The target is a DUF1798 domain-containing protein from Staphylococcus.

Target sequence: MDTMLINDLINELHTIEDRYNIVKNSETNYDFYEVVYPYSQAIDTKLENLIKLKPQIIQLSYMNANKFDLLIKSYKELSVDCHFYRTSKKLFNEKLKAVNYDLNYIYQTIEG

Starting minibinder sequence: SRRAERAREIVRELLRIWRASPVARGEILKTLRRMLRRARGRGDDEVIAAMLDEAEREPDAEARRAFLRVFREVLS

The predicted pose of the binder on its target:
Amino acid sequence: MDTMLINDLINELHTIEDRYNIVKNSETNYDFYEVVYPYSQAIDTKLENLIKLKPQIIQLSYMNANKFDLLIKSYKELSVDCHFYRTSKKLFNEKLKAVNYDLNYIYQTIEG
Amino acid sequence: SRRAERAREIVRELLRIWRASPVARGEILKTLRRMLRRARGRGDDEVIAAMLDEAEREPDAEARRAFLRVFREVLS
């Protein structure tokens, strides 16, 4: 199972968090057409590769199909919502922590 | 055509994001307006028709109405 992909997605959460912090500090949204849409498409491509690993990932003791589907959905939402000032700080950070926890669980469990 | 199929795919993705991310809705409609104005400026009726068809097929009534309003605004 390709742990490089999982590590890449973990690292990409830093970009997502950085963009959110910039938005909150500047009180200015990113341009949707020039920034948000292309970024969301790039993330979707990475997530499609992770989805190919779903049959193996849902066999891990903490994972199941519902948790995996929620992980994918949550990552996609973060990749868009991080670009907007009106995104709730509390809800964004809770979702970011949950996604980070799940990806690190998957990564560490596969690494052994 | 490939242009029309690509335009249909983009409208489908904008609708998906519109439903999932309320905070992005205003900017999504700006993007749709930009796409429509560019297609109109080129006279690309095939692309405009594909975009409209995709918007009309949207099952979420709120999303459909919001997108179709943009078509009425730009093409009137």

Every structure and outcome here is a computational prediction, not a laboratory measurement.

What does Ile10Glu/Ala20Leu, in helix 1, do to the starting binder?

Prediction: The pair is computed to be favorable. Ile10 only grazes target Tyr37, whereas Glu10 hydrogen-bonds to target Tyr33. Ala20 has no steady partner, but the longer Leu20 packs against target Lys76 and Glu77. Binder Arg16 also gains a hydrogen bond to target Ser40 and is no longer near the like charge of Lys76. Either substitution could be responsible, and this candidate becomes the parent with both.

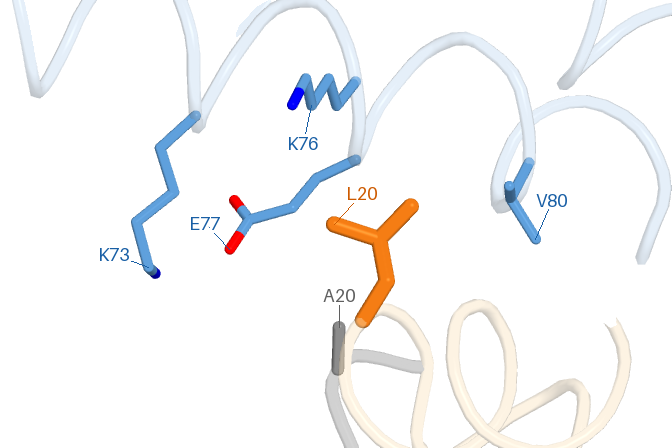
Ala20Leu, with the old side chain gray, the new one orange, and target Lys73, Lys76, Glu77 and Val80 blue. Only one of the repeated predictions is pictured each time, with dashes for its possible hydrogen bonds; some don't hold up in repeat predictions, and the text doesn't count them.

How does Glu13Val/Val23Asp, spanning helices 1 and 2, compare with this parent?

Prediction: It is a far poorer predicted binder. Val23 rests against target Phe84, while Asp23 only skims that ring and target Arg86 and Thr87, so a useful nonpolar contact may be lost. Val13 keeps target Tyr37 and adds Gln41, but binder Ile17 loses Tyr37 and binder Arg16 loses its hydrogen bond to target Ser40. Neither substitution is kept.

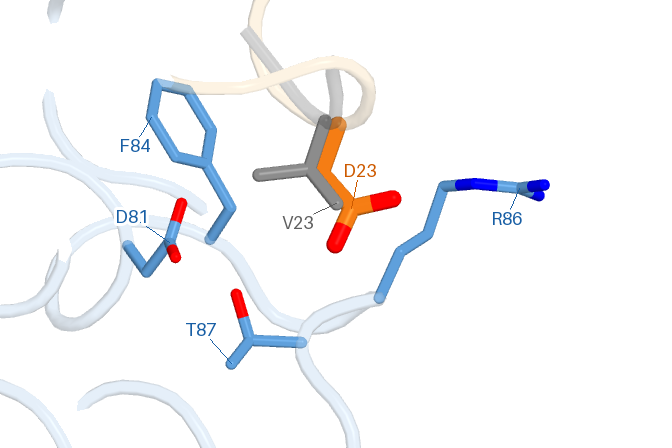
Val23Asp beside target Asp81, Phe84, Arg86 and Thr87.

What follows from Glu10Ile/Val23Glu?

Prediction: This candidate is expected to be a weaker binder than the parent. Returning to isoleucine at binder position 10 removes the hydrogen bond to target Tyr33. Glu23 reaches further than aspartate and lies against target Phe84, Arg86 and Thr87, yet that broader contact brings no net gain. The cost could come from the missing hydrogen bond, a charge beside the aromatic ring, or both.

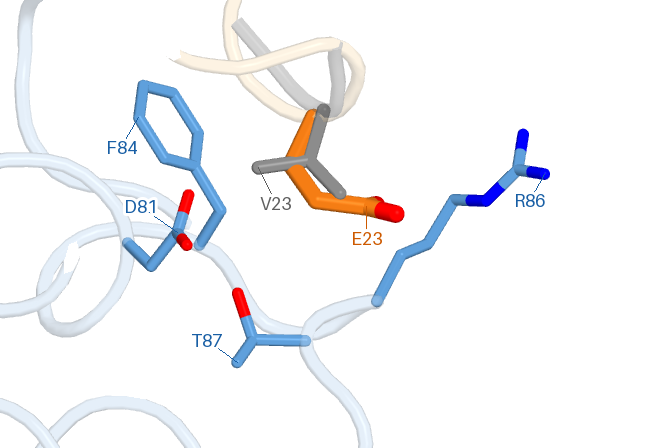
Val23Glu with target Asp81, Phe84, Arg86 and Thr87.

What is the effect of Ile17Asn, in helix 1?

Prediction: It is predicted to diminish binding. Ile17 sits among target Phe32, Tyr37 and Val80, and Asn17 retains only Phe32. A polar amide probably suits this hydrophobic patch poorly. The hydrogen bond from binder Arg16 to target Ser40 also goes. New contacts, binder Leu20 with target Val80 and a salt bridge from binder Arg34 to target Asp31, do not compensate.

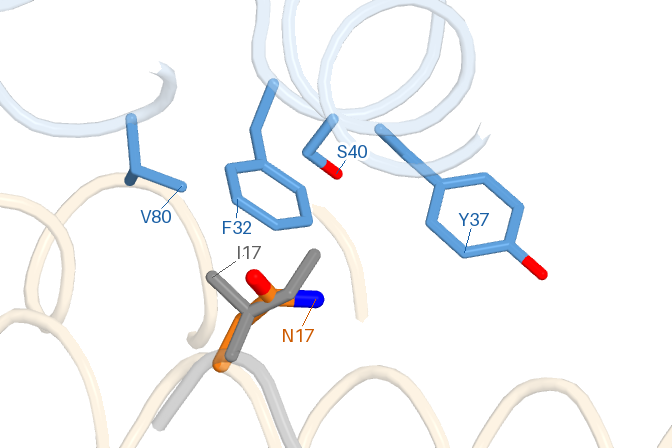
Ile17Asn among target Phe32, Tyr37, Ser40 and Val80.

How does Leu20Asp/Val23Met fare?

Prediction: The combination is computed to be unfavorable. Asp20 still meets target Lys76, but it loses target Glu77 and lies near target Asp44, where like charges may repel. Binder Arg16 again gives up target Ser40. Met23 keeps target Phe84 and adds Arg86, so the aspartate looks the likelier cause, though the two effects cannot be separated.

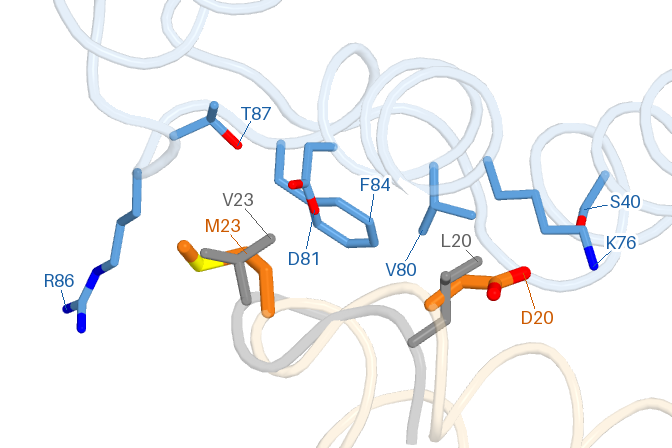
Leu20Asp/Val23Met with target Ser40, Lys76, Val80, Asp81, Phe84, Arg86 and Thr87.

What happens when Ile17Val removes a single carbon?

Prediction: The candidate is a poorer predicted binder. Val17 stays against target Phe32 and Val80 but no longer reaches Tyr37, while binder Arg34 picks up the salt bridge to target Asp31. Valine and asparagine both lose the tyrosine, which suggests that this position needs enough reach as well as hydrophobic character.

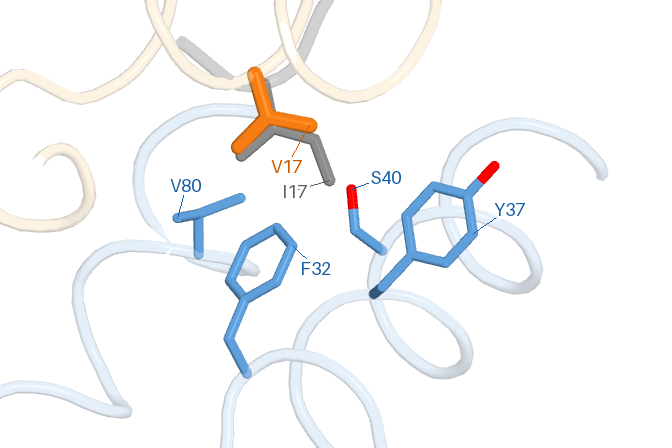
Ile17Val among target Phe32, Tyr37, Ser40 and Val80.

What does Leu20His do?

Prediction: Weaker binding is expected. Leu20 lies along target Lys76 and Glu77, whereas His20 only brushes Glu77, and binder Arg16 loses its hydrogen bond to target Ser40. Lysine and glutamate have nonpolar stems beneath their charged tips, and leucine probably fits against these better than a flat, polar ring does.

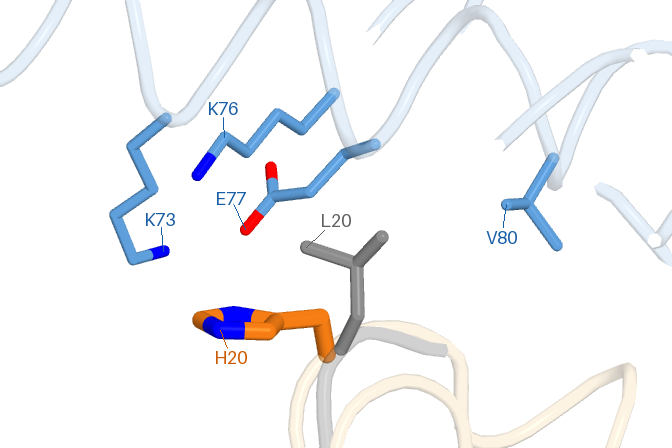
Leu20His near target Lys73, Lys76, Glu77 and Val80.

How does the parent respond to Glu13Leu?

Prediction: The substitution is computed to be unfavorable. Leu13 keeps target Tyr37 and adds Gln41, and binder Thr31 gains target Phe32. However, binder Ile17 loses Tyr37 and binder Arg16 loses target Ser40, just as in the candidate carrying Val13. A purely nonpolar side chain here may make its own contacts at its neighbors' expense.

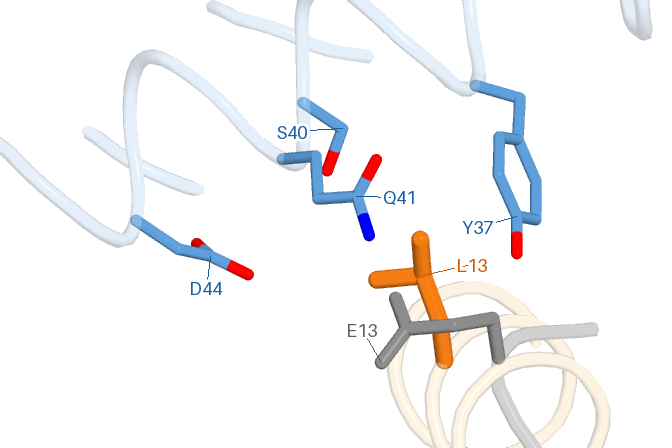
Glu13Leu beside target Tyr37, Ser40, Gln41 and Asp44.

What comes of Ile17Arg?

Prediction: It is predicted to diminish binding sharply. Whereas Ile17 nestles against target Phe32, Tyr37 and Val80, the arginine candidate cannot be placed reliably, so its contacts are unknown. A long, charged side chain is plausibly hard to accommodate in that hydrophobic patch.

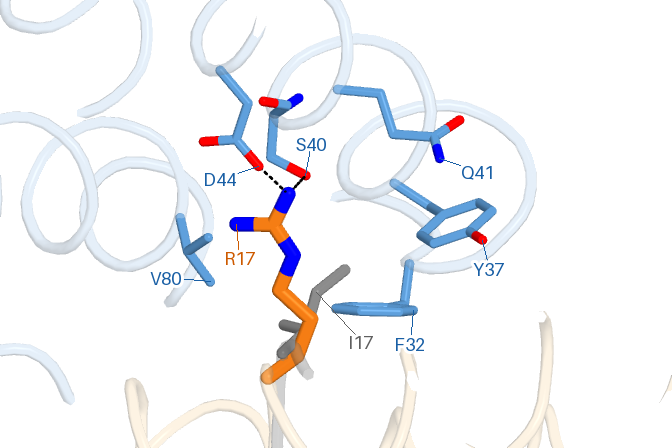
Ile17Arg with target Phe32, Tyr37, Ser40, Gln41, Asp44 and Val80.

What is the effect of Ile28Val, in helix 2?

Prediction: This candidate is a better predicted binder. Both isoleucine and valine rest on target Phe32, so the contacts do not explain the difference. The smaller side chain may simply settle more easily against the ring. Val28 joins Glu10 and Leu20 in the new parent.

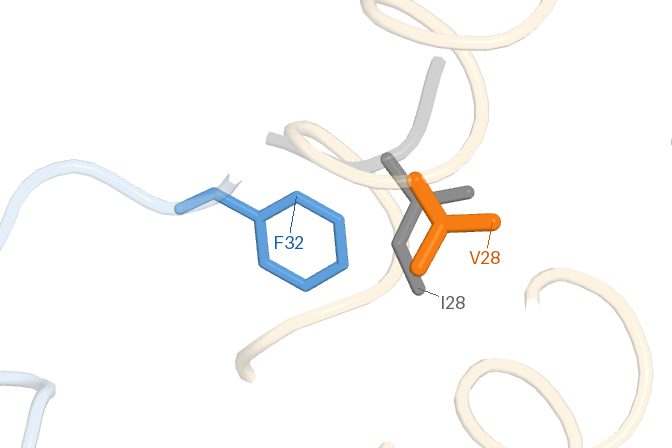
Ile28Val beside target Phe32.

How does Glu13Thr compare with this parent?

Prediction: It is predicted to boost binding. In this parent, Glu13 contacts target Tyr37 and Gln41 but sits close to the negative charge of target Asp44. Thr13 keeps both contacts without the likely repulsion. Charge removal cannot be the whole explanation, since leucine also removes it, albeit in an earlier parent. Small, polar threonine may fit because it leaves the contacts of binder Arg16 and Ile17 intact. Thr13 is carried forward.

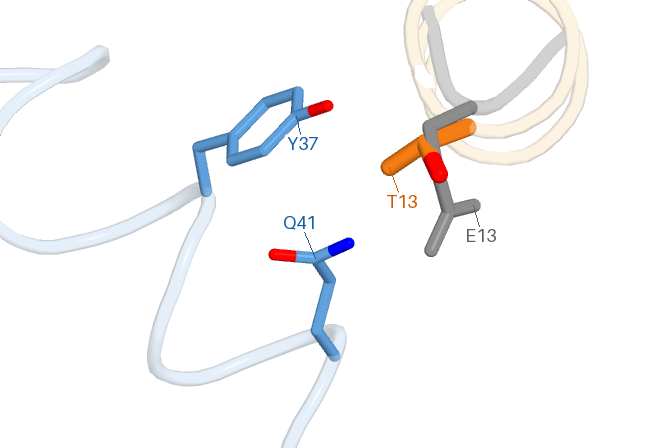
Glu13Thr with target Tyr37 and Gln41.

What happens with Leu20Asp/Glu58Asp, which alters helix 1 and a binder loop?

Prediction: A much weaker binder is expected. Asp20 makes only glancing contact with target Lys76 and Glu77, where leucine packs, and binder Ile17 loses target Tyr37. Binder position 58 has no steady partner on the target with either residue. That points toward the short, charged Asp20, although an indirect effect from the loop remains possible.

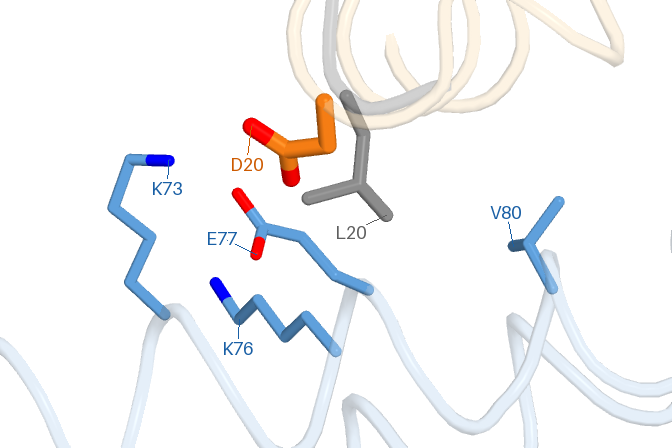
Leu20Asp near target Lys73, Lys76, Glu77 and Val80.

What does Thr31Ile, in helix 2, do?

Prediction: It is computed to be strongly unfavorable. Ile31 touches the same target residues as threonine, Phe32 and Tyr33, while binder Ile17 loses target Tyr37. The bulkier branch may disturb how the binder sits on these aromatic rings, but the contacts do little to explain so large an effect.

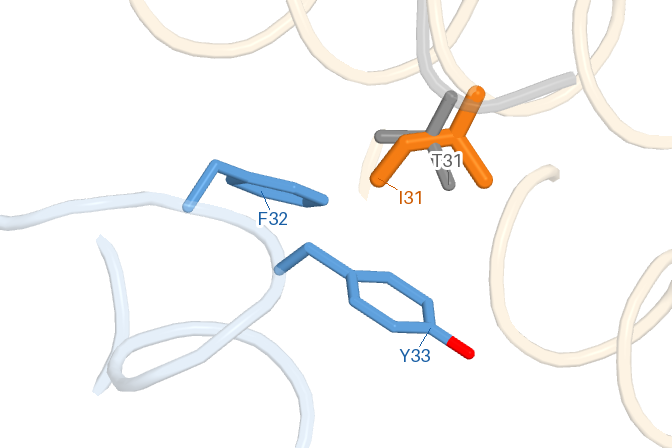
Thr31Ile beside target Phe32 and Tyr33.

How does Glu10Ile/Leu20Asp fare?

Prediction: This is a far poorer predicted binder, and it docks differently. In the current parent, Glu10 lightly touches target Tyr33 and Tyr37, while Ile10 instead lies against target Phe32, Val80 and Phe84. Binder position 20 moves from target Lys76 and Glu77 to Leu91. Removing one hydrophobic side chain and adding another elsewhere may undermine the original arrangement.

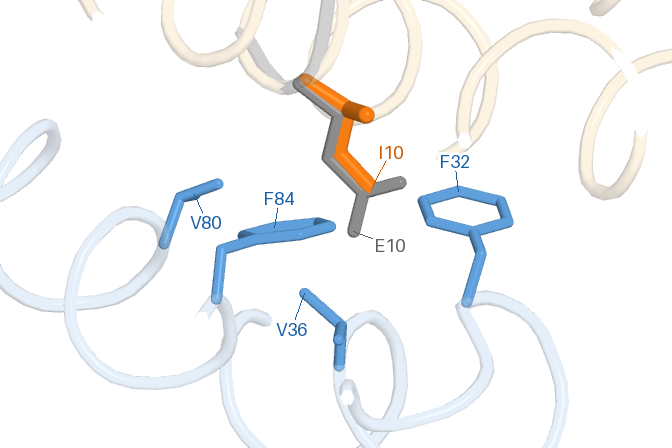
Glu10Ile, with the old binder laid onto the new pose, near target Phe32, Val36, Val80 and Phe84.

What follows from Thr31Leu?

Prediction: Computed binding is essentially unchanged, and the parent keeps Thr31. Leu31 holds target Phe32 and Tyr33 and adds Tyr37, while binder Arg16 loses its hydrogen bond to target Ser40, so gain and loss may cancel. Leucine and isoleucine are the same size, which suggests that shape, particularly where the side chain branches, separates their outcomes.

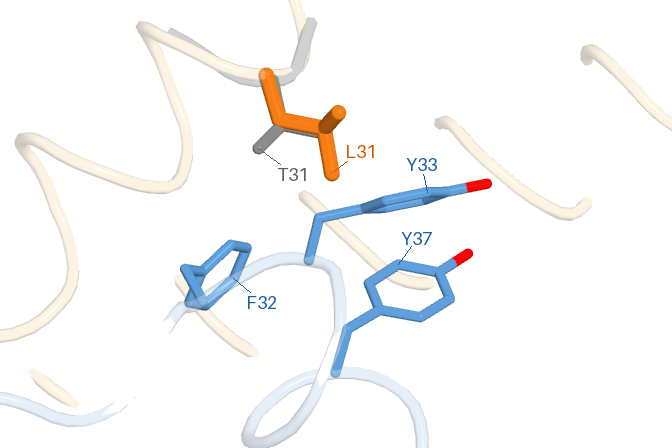
Thr31Leu with target Phe32, Tyr33 and Tyr37.

What is the effect of Leu14Gln/Arg16Met, in helix 1?

Prediction: The pair is predicted to diminish binding greatly. Leu14 packs against target Phe32 and Tyr37, but polar Gln14 finds no lasting contact. Arg16 forms a salt bridge with target Asp44 and a hydrogen bond with Ser40, whereas uncharged Met16 only grazes Asp44. Binder Leu20 also loses target Glu77. Hydrophobic and polar contacts vanish together, so the share of each substitution is unknown.

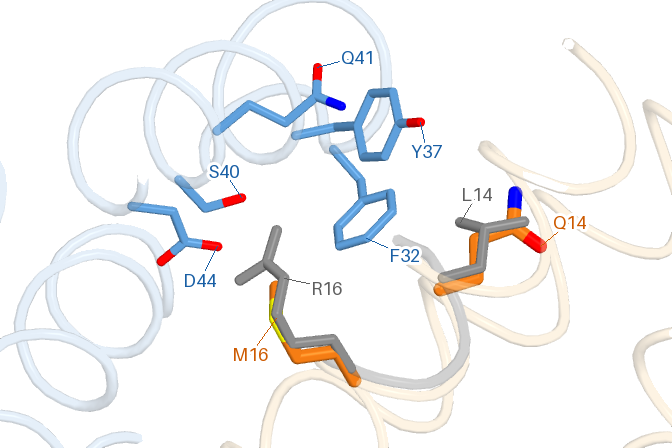
Leu14Gln/Arg16Met among target Phe32, Tyr37, Ser40, Gln41 and Asp44.

The best candidate overall carries Ile10Glu/Glu13Thr/Ala20Leu/Ile28Val. It is expected to be a much stronger binder than the start, and its interface is modelled with confidence.

Final sequence: SRRAERAREEVRTLLRIWRLSPVARGEVLKTLRRMLRRARGRGDDEVIAAMLDEAEREPDAEARRAFLRVFREVLS

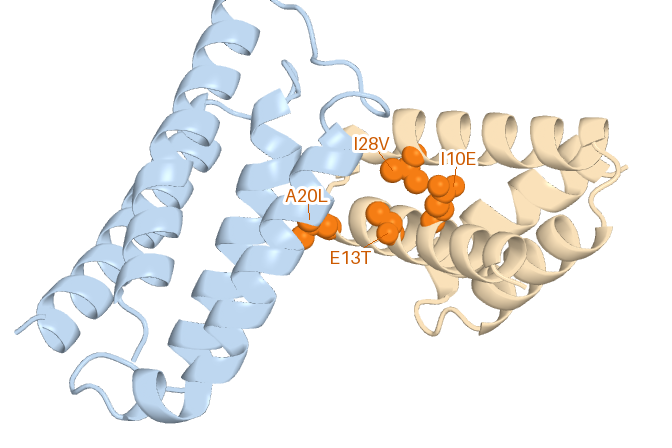
The whole final complex, with the target pale blue, the binder pale orange and the side chains that differ from the start as orange spheres.

Against this target, the predictions favor closely fitted nonpolar side chains over target Phe32, Tyr37 and Val80, supplied by binder Leu14, Ile17 and Val28. Isoleucine outperforms every alternative tried at 17, while valine is preferred to it at 28. Binder Leu20 covers target Lys76 and Glu77, and binder Val23 and Ala24 meet target Phe84.

Around that core, the favored binder is more polar. Its Arg16 pairs with target Asp44 and Ser40, its Ser21 hydrogen-bonds to target Asp81, and its small, neutral Thr13 lies against target Tyr37 and Gln41. Threonine or leucine serves at binder position 31, beside target Phe32 and Tyr33. Binder Glu10 is retained, though its own contribution is never isolated.

The predictions disfavor shorter, polar or charged residues at binder position 17, histidine at 20, leucine at 13 and isoleucine at 31. On the evidence of paired substitutions only, they also argue against acidic residues at 20 or 23, and against giving up Leu14 and Arg16 together.